# Substitutions in a minibinder against an AAA domain-containing protein

The target is an AAA domain-containing protein. Its binding site combines helices and loops, with hydrophobic side chains lying among acidic and basic ones.

Target sequence: MKIIAVINHKGGTGKTTSTLNIGAGLARAKKRTLLIDIDPQSNLTEGLGFRDVKVSIYDSIKSDTPLPIENISEYLDIVPSSLDLLGAEIELVSRLGRETIVKRLLKAVDGKYDYVLIDCAPALGMLTVNALVAADTVLIPLEAEYFAYRGIDRLVSIISDVRTHYNENLTIGGVFITKINPRRVITEQITDSIKKYFSDKLFDTSIRVNVALIEAQLKGVDVFEYAPLSNGAVDYENLTEEILVKL

Starting binder, 65 residues: MTEFEALFEIFLETFEYNMQVVEYYLKHYKNGELLGAFLIFLGAFLKEMEEFIEDLIEVYKEENQ

Computed backbone of the complex, before any changes:
């Protein structure tokens, strides 16, 4: 079972869109895939059509009960989030074993999935630490903008601290560019600067700006179901293939 | 986007998140725990401010080398 944390503490990077559509891409490749929404804003949960969730990952974190798994399709399941996860950021501060809760909860599903994708909160708090302690590797989406890599040193630092103290095998699996617009004159300059910074950690596949990605999420479905011929569907299929080869 | 704007967006994102945590706590917890939660939030806010300033100083140093 490969556990992947999808993380960037900067908003608007396409983190949730990527978790949703990479998860769907893995499921289309017939990989048993579990999505975990650990963001209190619940954008992944809502983007897959789950509303008024009564039992979420918060209940499992709070009470050490089994993960509440909901079925999406034959190869795709989700653990939904709720706004109550904001309480976990405070409640976990004084709790023994607070960094390893999600890792323990995921042990109960070991061997049931080929891939687990964790959609992390946009902050580097205890929820994100739990995702990193549980993960085998990290994927970092970056928006196609100048200086998109600024601030990444803090994310690298917390990954290093987690590796040292809790999860010695944790790696950075890769970085990929989202919301690329090939028609902009400055696009090559932006992508070259990101490539220079990340070198061989940067995936070859980039995700283009595509309205179908937004529309699919509003309808509660993945882009392959909503618009299979769209640029977004092509790009996430290519990214999924690259993930299957490299991770 | 400038380097300042890129770094400032991260600061704003973290600040907004921490404010949501405080608002949740104020709605759901007893008075005795309120001071403790506020002090934890204040410590995290000051740490984020320090990191933001350090990042800006590093950018300034790079531009003047």
């Amino acid at each position: 079972m490969k556990i992947i944390a999808v993380i960037n503490h900067k908003g608007g990077t396409g983190k949730t869109t990527s978790t949703l559509n990479i998860g769907a891409g893995l499921a289309r490749a017939k990989k048993r895939t579990l999505l975990i929404d650990i963001d209190p804003q619940s954008n992944l949960t809502e983007g897959l059509g789950f509303r008024d969730v009564k039992v979420s990952i918060y209940d499992s974190i709070k009470s050490d009960t089994p993960l509440p798994i909901e079925n999406i399709s034959e190869y795709l399941d989700i653990v939904p989030s709720s706004l109550d996860l904001l309480g976990a950021e405070i409640e976990l501060v004084s709790r023994l074993g607070r960094e390893t809760i999600v890792k323990r909860l995921l042990k109960a599903v070991d061997g049931k999935y080929d891939y687990v994708l964790i959609d992390c909160a946009p902050a580097l708090g205890m929820l994100t630490v739990n995702a990193l302690v549980a993960a085998d590797t990290v994927l970092i989406p970056l928006e196609a903008e100048y200086f998109a890599y600024r601030g990444i040193d803090r994310l690298v630092s917390i990954i290093s601290d987690v590796r040292t103290h809790y999860n010695e095998n944790l790696t950075i699996g890769g970085v990929f560019i989202t919301k690329i617009n090939p028609r902009r004159v400055i696009t090559e300059q932006i992508t070259d600067s990101i490539k220079k910074y990340f070198s061989d950690k940067l995936f070859d596949t980039s995700i283009r700006v595509n309205v179908a990605l937004i529309e699919a999420q509003l309808k509660g479905v993945d882009v392959f179901e909503y618009a299979p011929l769209s640029n977004g569907a092509v790009d996430y299929e290519n990214l999924t293939e690259e993930i299957l080869v490299k991770l | 986007m400038t380097e300042f704007e890129a770094l400032f967006e991260i600061f704003l994102e973290t600040f907004e998140y921490n404010m949501q945590v405080v608002e949740y706590y104020l709605k759901h917890y007893k008075n005795g725990e309120l001071l403790g939660a506020f002090l934890i939030f204040l410590g995290a806010f000051l740490k984020e401010m320090e990191e933001f300033i350090e990042d800006l100083i590093e950018v300034y140093k790079e531009e003047n080398q």

All structures and effects described here come from computation, and none was measured in the laboratory. Each trial alters the parent, meaning the best design so far.

## Trial 1: glutamate 51 to arginine

Glu51, in the binder's second helix, forms a salt bridge with target Arg154. With arginine here, predicted affinity is about the same, and the parent is kept. Arg51 still lies against Arg154, now pairing like charges. The tolerance suggests that this salt bridge contributes little.

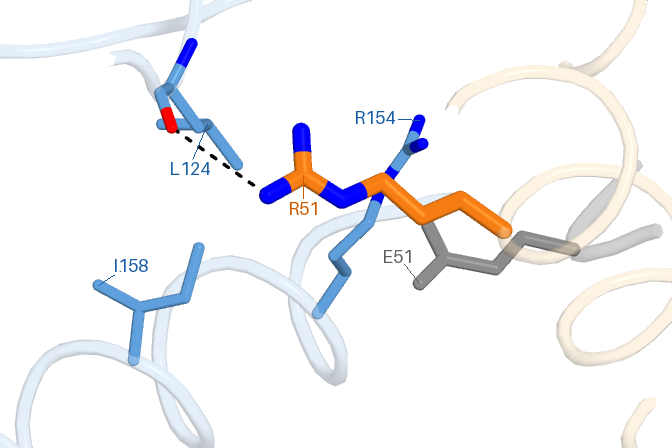
Glutamate 51 to arginine near target Arg154, with the old side chain gray, the new one orange and target residues blue. Here and below, any dashes link polar atoms that lie close in one sampled model; a bond that most other predictions lack is treated as absent in the text.

## Trial 2: glutamate 13 to aspartate, tyrosine 24 to valine

In the first helix, Glu13 touches target Gly11, while Tyr24 hydrogen-bonds to target Asp84 and covers Leu86 and Gly87. Computed binding goes up, and both substitutions are carried forward. Asp13 hydrogen-bonds to the Gly11 backbone, whereas Val24 retains only Leu86. The shorter acid may fit the target loop better, although this trial cannot separate the two effects.

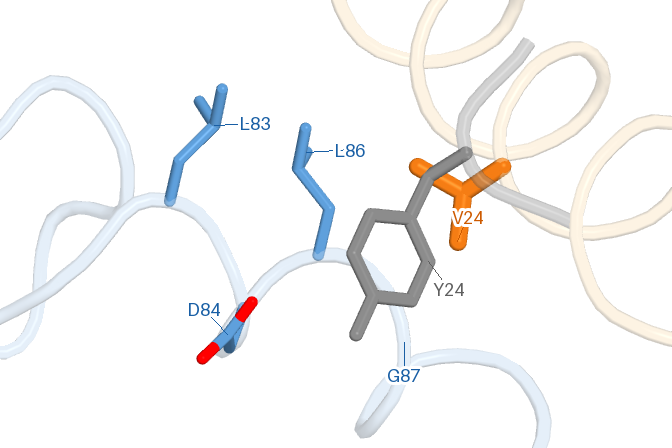
Tyrosine 24 to valine, with target Asp84, Leu86 and Gly87.

## Trial 3: leucine 34 to arginine, phenylalanine 41 to methionine

Leu34, in the binder's loop, contacts target Glu91, and Phe41, in the second helix, rests on target Ile90. The pair is predicted to impair binding and is dropped. Arg34 meets Glu91 without forming a salt bridge, and Met41 only grazes target Glu89, Ile90 and Val93. Looser hydrophobic packing is a possible cause.

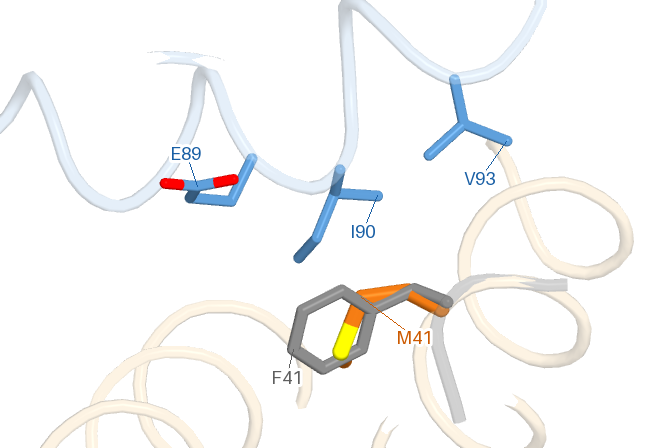
Phenylalanine 41 to methionine, with target Glu89, Ile90 and Val93.

## Trial 4: lysine 30 to proline, phenylalanine 52 to methionine

The binder's loop residue Lys30 has no lasting target contact, while Phe52, in the second helix, lies against target Arg154. Predicted affinity is higher, and this variant becomes the parent. Pro30 also stays off the target, Met52 only brushes Arg154, and binder Phe41 gains contact with target Glu89. These contacts do not readily explain the gain, though proline may stiffen the loop.

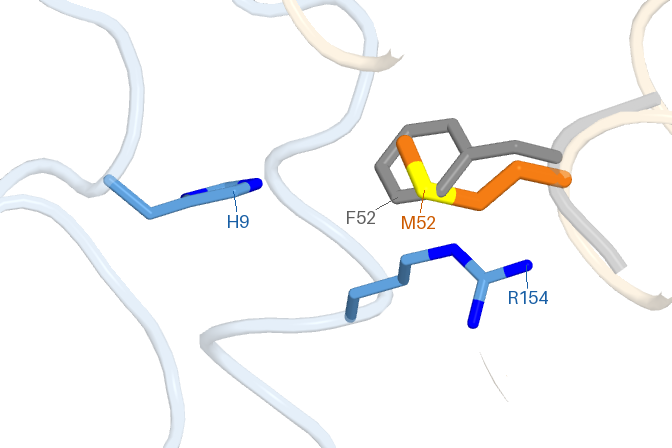
Phenylalanine 52 to methionine, with target His9 and Arg154.

## Trial 5: isoleucine 10 to histidine

Ile10, in the first helix, sits against target Lys10. The histidine variant is less likely to bind, by the model, and is set aside. His10 adds a hydrogen bond to target His9, but binder Glu9 loses its salt bridge to target Lys10, and binder Asp13 its bond to target Gly11. The ring may unsettle these neighboring interactions.

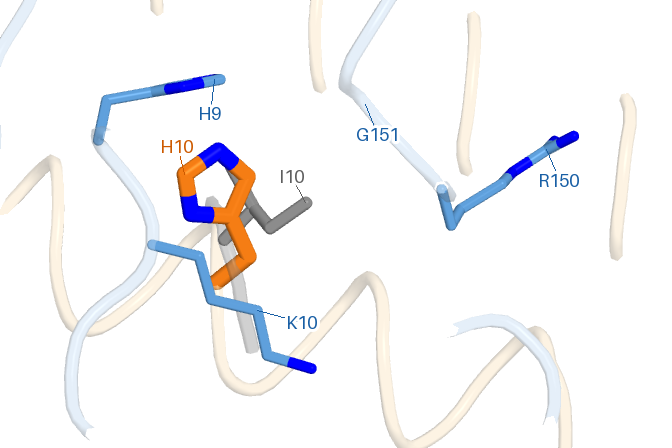
Isoleucine 10 to histidine, with target His9 and Lys10.

## Trial 6: leucine 7 to methionine, tyrosine 17 to proline

Leu7 contacts target Arg150. Further along the first helix, Tyr17 nestles among target Pro40, Leu86, Glu89, Ala121, Pro122 and Ala123, hydrogen-bonding to Glu89. Computed binding goes down sharply, so the parent stays. The binder adopts a different placement, with Pro17 touching only Pro122 and Met7 skimming target Tyr146 and Phe147. Proline probably both vacates the pocket and disturbs the helix.

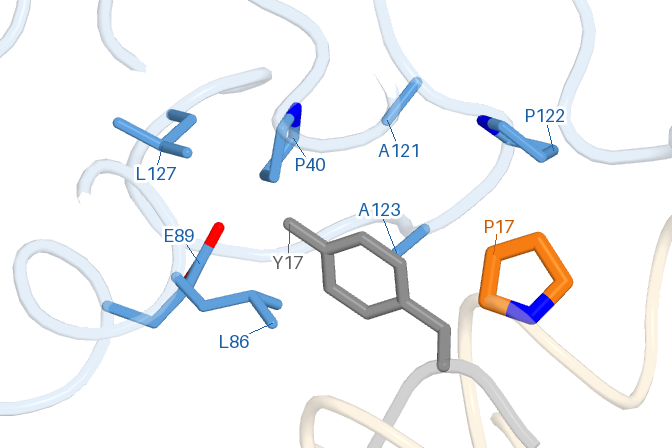
Tyrosine 17 to proline, with target Pro40, Leu86, Glu89 and Pro122.

## Trial 7: valine 21 to tyrosine, methionine 52 to glutamine

Val21, in the first helix, fits against target Leu86, Glu89 and Ile90, and Met52 lightly touches target Arg154. Predicted affinity is far lower, and neither substitution is kept. The binder cannot be placed reliably, leaving its new contacts unknown. Tyrosine may be too large for the space that valine fills.

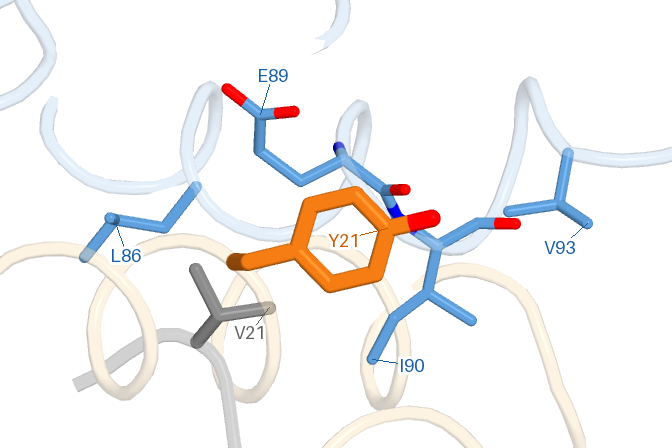
Valine 21 to tyrosine, overlaid on the parent's pose, with target Leu86, Glu89 and Ile90.

## Trial 8: alanine 37 to isoleucine

Ala37, in the second helix, touches target Val93. Isoleucine is predicted to impair binding, so alanine remains. Ile37 reaches target Ile90, Val93 and Ser94, but binder Leu34 loses contact with target Glu91. The added bulk may push the adjoining binder loop away.

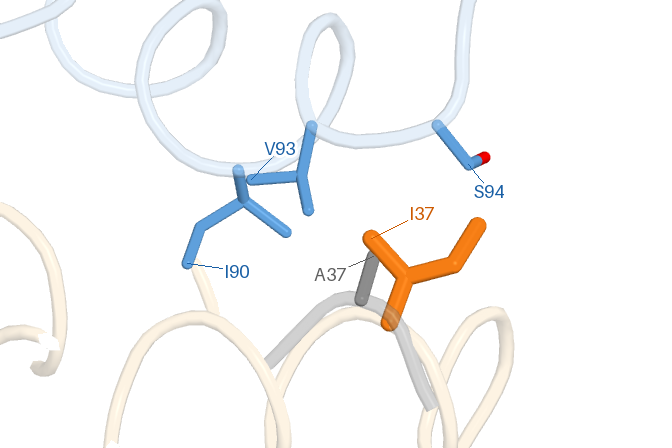
Alanine 37 to isoleucine, with target Ile90, Val93 and Ser94.

## Trial 9: isoleucine 10 to alanine, tyrosine 29 to lysine

Binder Ile10 contacts target Lys10, and the loop residue Tyr29 hydrogen-bonds to target Glu91. Computed binding goes down, and the pair is discarded. Neither new side chain holds a target contact, and binder Leu34 also leaves Glu91. Either substitution could account for the decline.

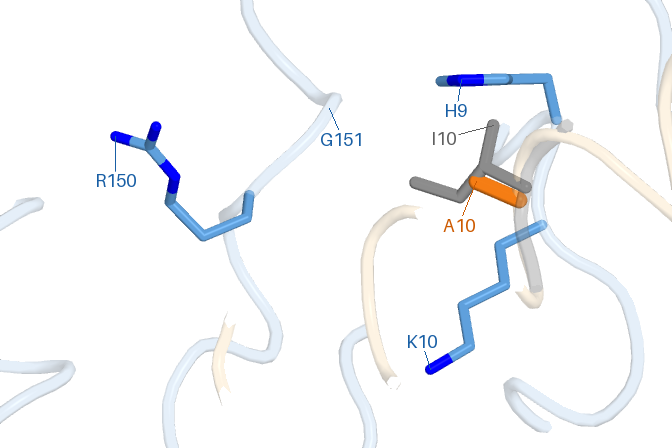
Isoleucine 10 to alanine, with target His9 and Lys10.

## Trial 10: leucine 7 to tryptophan

Leu7, in the first helix, rests on target Arg150. With tryptophan, predicted affinity is lower, and the parent stands. Trp7 keeps Arg150 and adds target Gly151, so the contacts do not explain the loss.

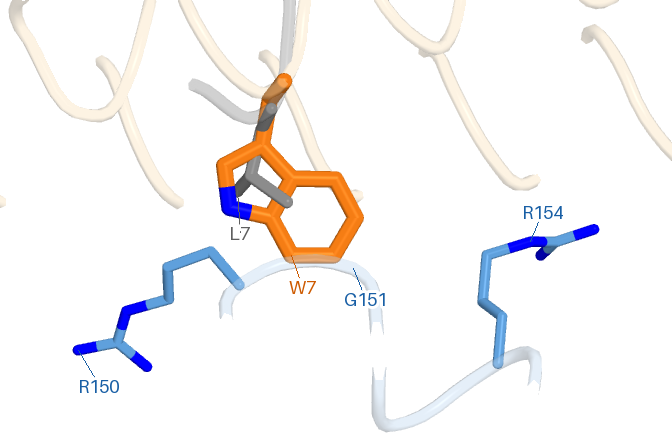
Leucine 7 to tryptophan, with target Arg150, Gly151 and Arg154.

## Trial 11: threonine 2 to serine

Thr2, ahead of the first helix, makes glancing contact with target Phe147. Computed binding is essentially unchanged, and threonine stays. Ser2 touches Phe147 just as lightly, suggesting that the missing methyl group matters little.

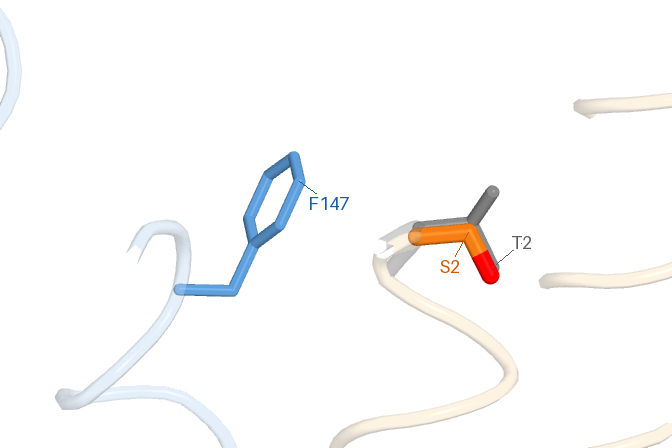
Threonine 2 to serine, with target Phe147.

## Trial 12: aspartate 13 to tryptophan, tyrosine 25 to valine

In the first helix, Asp13 hydrogen-bonds to the backbone of target Gly11, and Tyr25 lies on target Ile90. By the model, this variant is far less likely to bind, and it is dropped. Trp13 lacks the hydrogen bond and scarcely meets target Lys10 and Gly11. Val25 still reaches Ile90, but binder Phe38 no longer does. Both patches probably suffer.

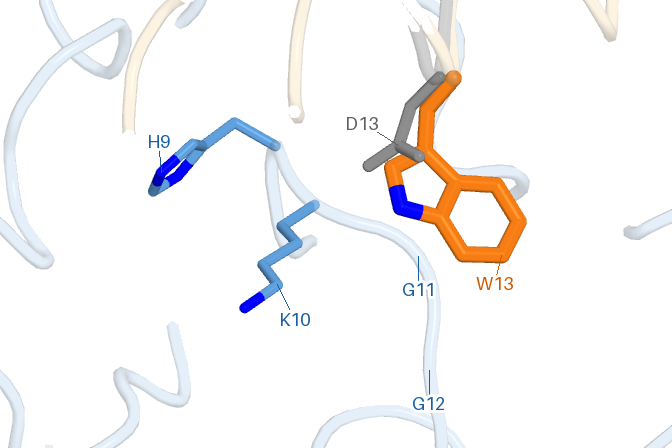
Aspartate 13 to tryptophan, with target Lys10, Gly11 and Gly12.

## Trial 13: glutamate 3 to alanine, isoleucine 10 to alanine

Glu3, early in the first helix, touches target Phe147 and forms a salt bridge with Arg150, while binder Ile10 contacts target Lys10. Predicted affinity is much lower, so the parent is retained. No dependable arrangement of the complex emerges. Trimming both side chains plausibly removes two supports from the same end of the helix.

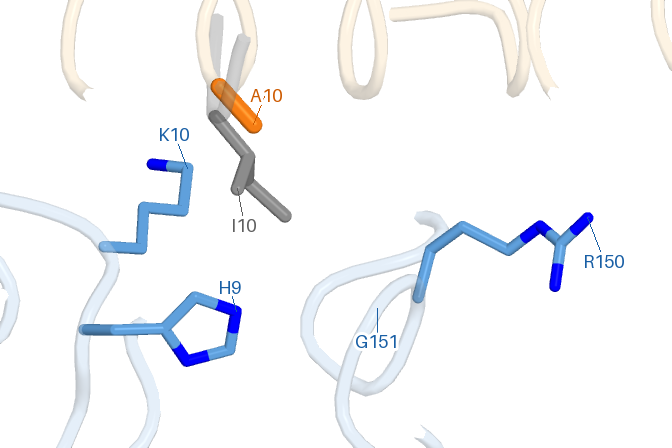
Isoleucine 10 to alanine, overlaid on the parent's pose, with target His9, Lys10 and Arg150.

## Trial 14: valine 21 to phenylalanine, methionine 52 to glutamine

Binder Val21 sits among target Leu86, Glu89 and Ile90, and binder Met52 brushes target Arg154. The pair is predicted to impair binding severely and is not kept. The binder's position is uncertain. As in trial 7, an aromatic ring may crowd the target helix, but both variants also contain Gln52.

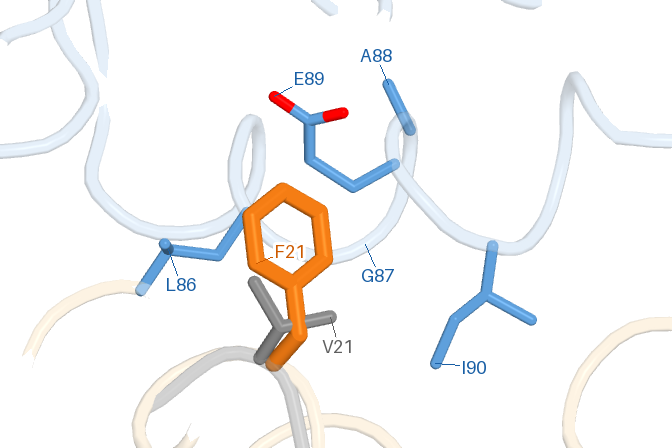
Valine 21 to phenylalanine, overlaid on the parent's pose, with target Leu86, Glu89 and Ile90.

## Trial 15: threonine 2 to phenylalanine, valine 21 to leucine

Binder Thr2 grazes target Phe147, and binder Val21 meets target Leu86, Glu89 and Ile90. Computed binding goes down steeply, and the parent stays. Again the complex has no reliable structure, this time with Met52 intact. Enlargement of Val21 is common to trials 7, 14 and 15, which points to a tight space, although none tests it alone.

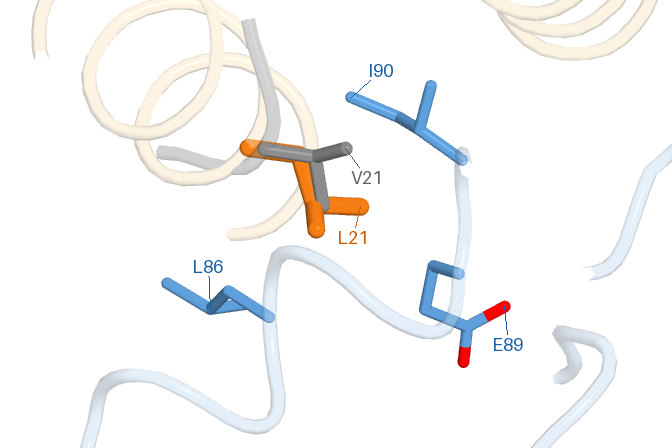
Valine 21 to leucine, with target Leu86, Glu89 and Ile90.

## Trial 16: glutamate 3 to arginine, tyrosine 17 to phenylalanine

Binder Glu3 pairs with target Arg150, and binder Tyr17 hydrogen-bonds to target Glu89 from its pocket. Predicted affinity is far lower, and both substitutions are discarded. Arg3 keeps contact with target Phe147 but brings positive charge close to Arg150. Phe17 loses the hydrogen bond, along with target Ala121 and Pro122. Repulsion and the missing hydroxyl may both contribute.

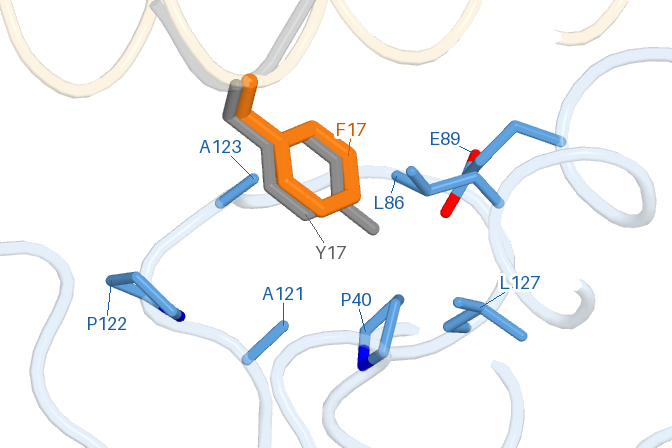
Tyrosine 17 to phenylalanine, with target Pro40, Leu86, Glu89 and Ala123.

## Trial 17: methionine 52 to tryptophan

Met52, in the second helix, only just reaches target Arg154. The tryptophan variant is about as likely to bind, by the model, and methionine is retained. Trp52 lies against target Gly151 and Arg154, so there appears to be room for bulk here but little reward.

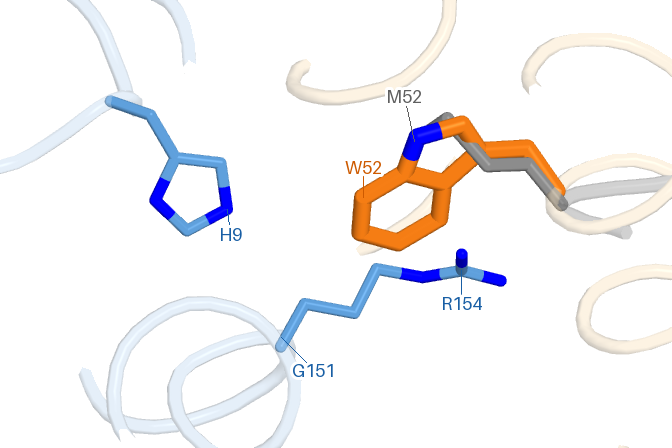
Methionine 52 to tryptophan, with target His9, Gly151 and Arg154.

## Trial 18: valine 24 to tyrosine

Val24, in the first helix, contacts only target Leu86. Restoring tyrosine is predicted to improve binding, and the variant becomes the parent. Tyr24 again hydrogen-bonds to target Asp84 and covers Leu86 and Gly87, while binder Met52 settles against target Arg154. A ring tipped with a hydroxyl seems to suit this partly acidic, partly hydrophobic patch. By inference, the gain in trial 2 came from Asp13 despite Val24.

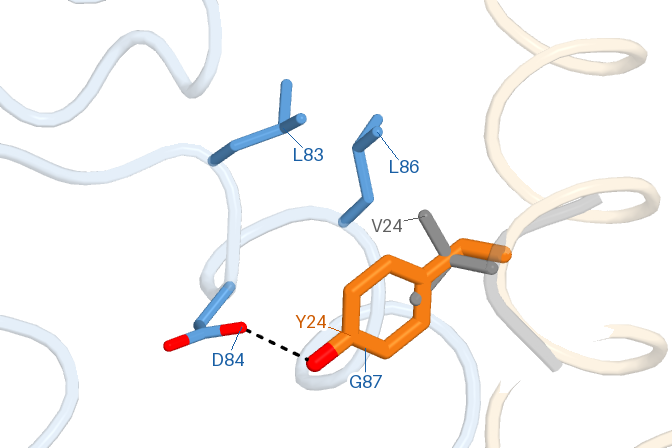
Valine 24 to tyrosine, with target Asp84, Leu86 and Gly87.

## The resulting design

The best design overall comes from trial 18: MTEFEALFEIFLDTFEYNMQVVEYYLKHYPNGELLGAFLIFLGAFLKEMEEMIEDLIEVYKEENQ

It carries glutamate 13 to aspartate, lysine 30 to proline and phenylalanine 52 to methionine. Its predicted affinity is far higher than that of the starting binder, and its interface is modelled with confidence.

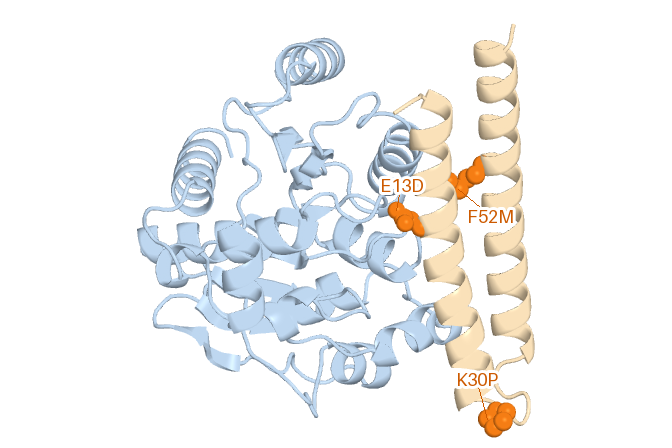
The whole complex, with the target pale blue, the binder pale orange and side chains that differ from the start as orange spheres.

## What this target wants from a binder

The predictions favor a first helix that carries most of the interface. Binder Tyr17 and Tyr24 combine ring packing with hydrogen bonds to target Glu89 and Asp84, with a compact Val21 between them. Acidic side chains at binder positions 3, 9 and 13 meet target Arg150, Lys10 and the Gly11 backbone, alongside the binder's aliphatic Leu7 and Ile10.

The favored binder loop contains Pro30 and presents Tyr29 and Leu34 to target Glu91. In the second helix, a small Ala37 and hydrophobic Phe38, Ile40 and Phe41 cover target Ile90 and Val93. Binder positions 51 and 52 tolerate arginine and tryptophan, respectively.

The predictions disfavor tryptophan at binder position 7, histidine at 10, valine at 24 and isoleucine at 37. Paired substitutions also caution, less conclusively, against enlarging Val21, replacing Tyr17, putting bulk at position 13 or removing the negative charge at position 3.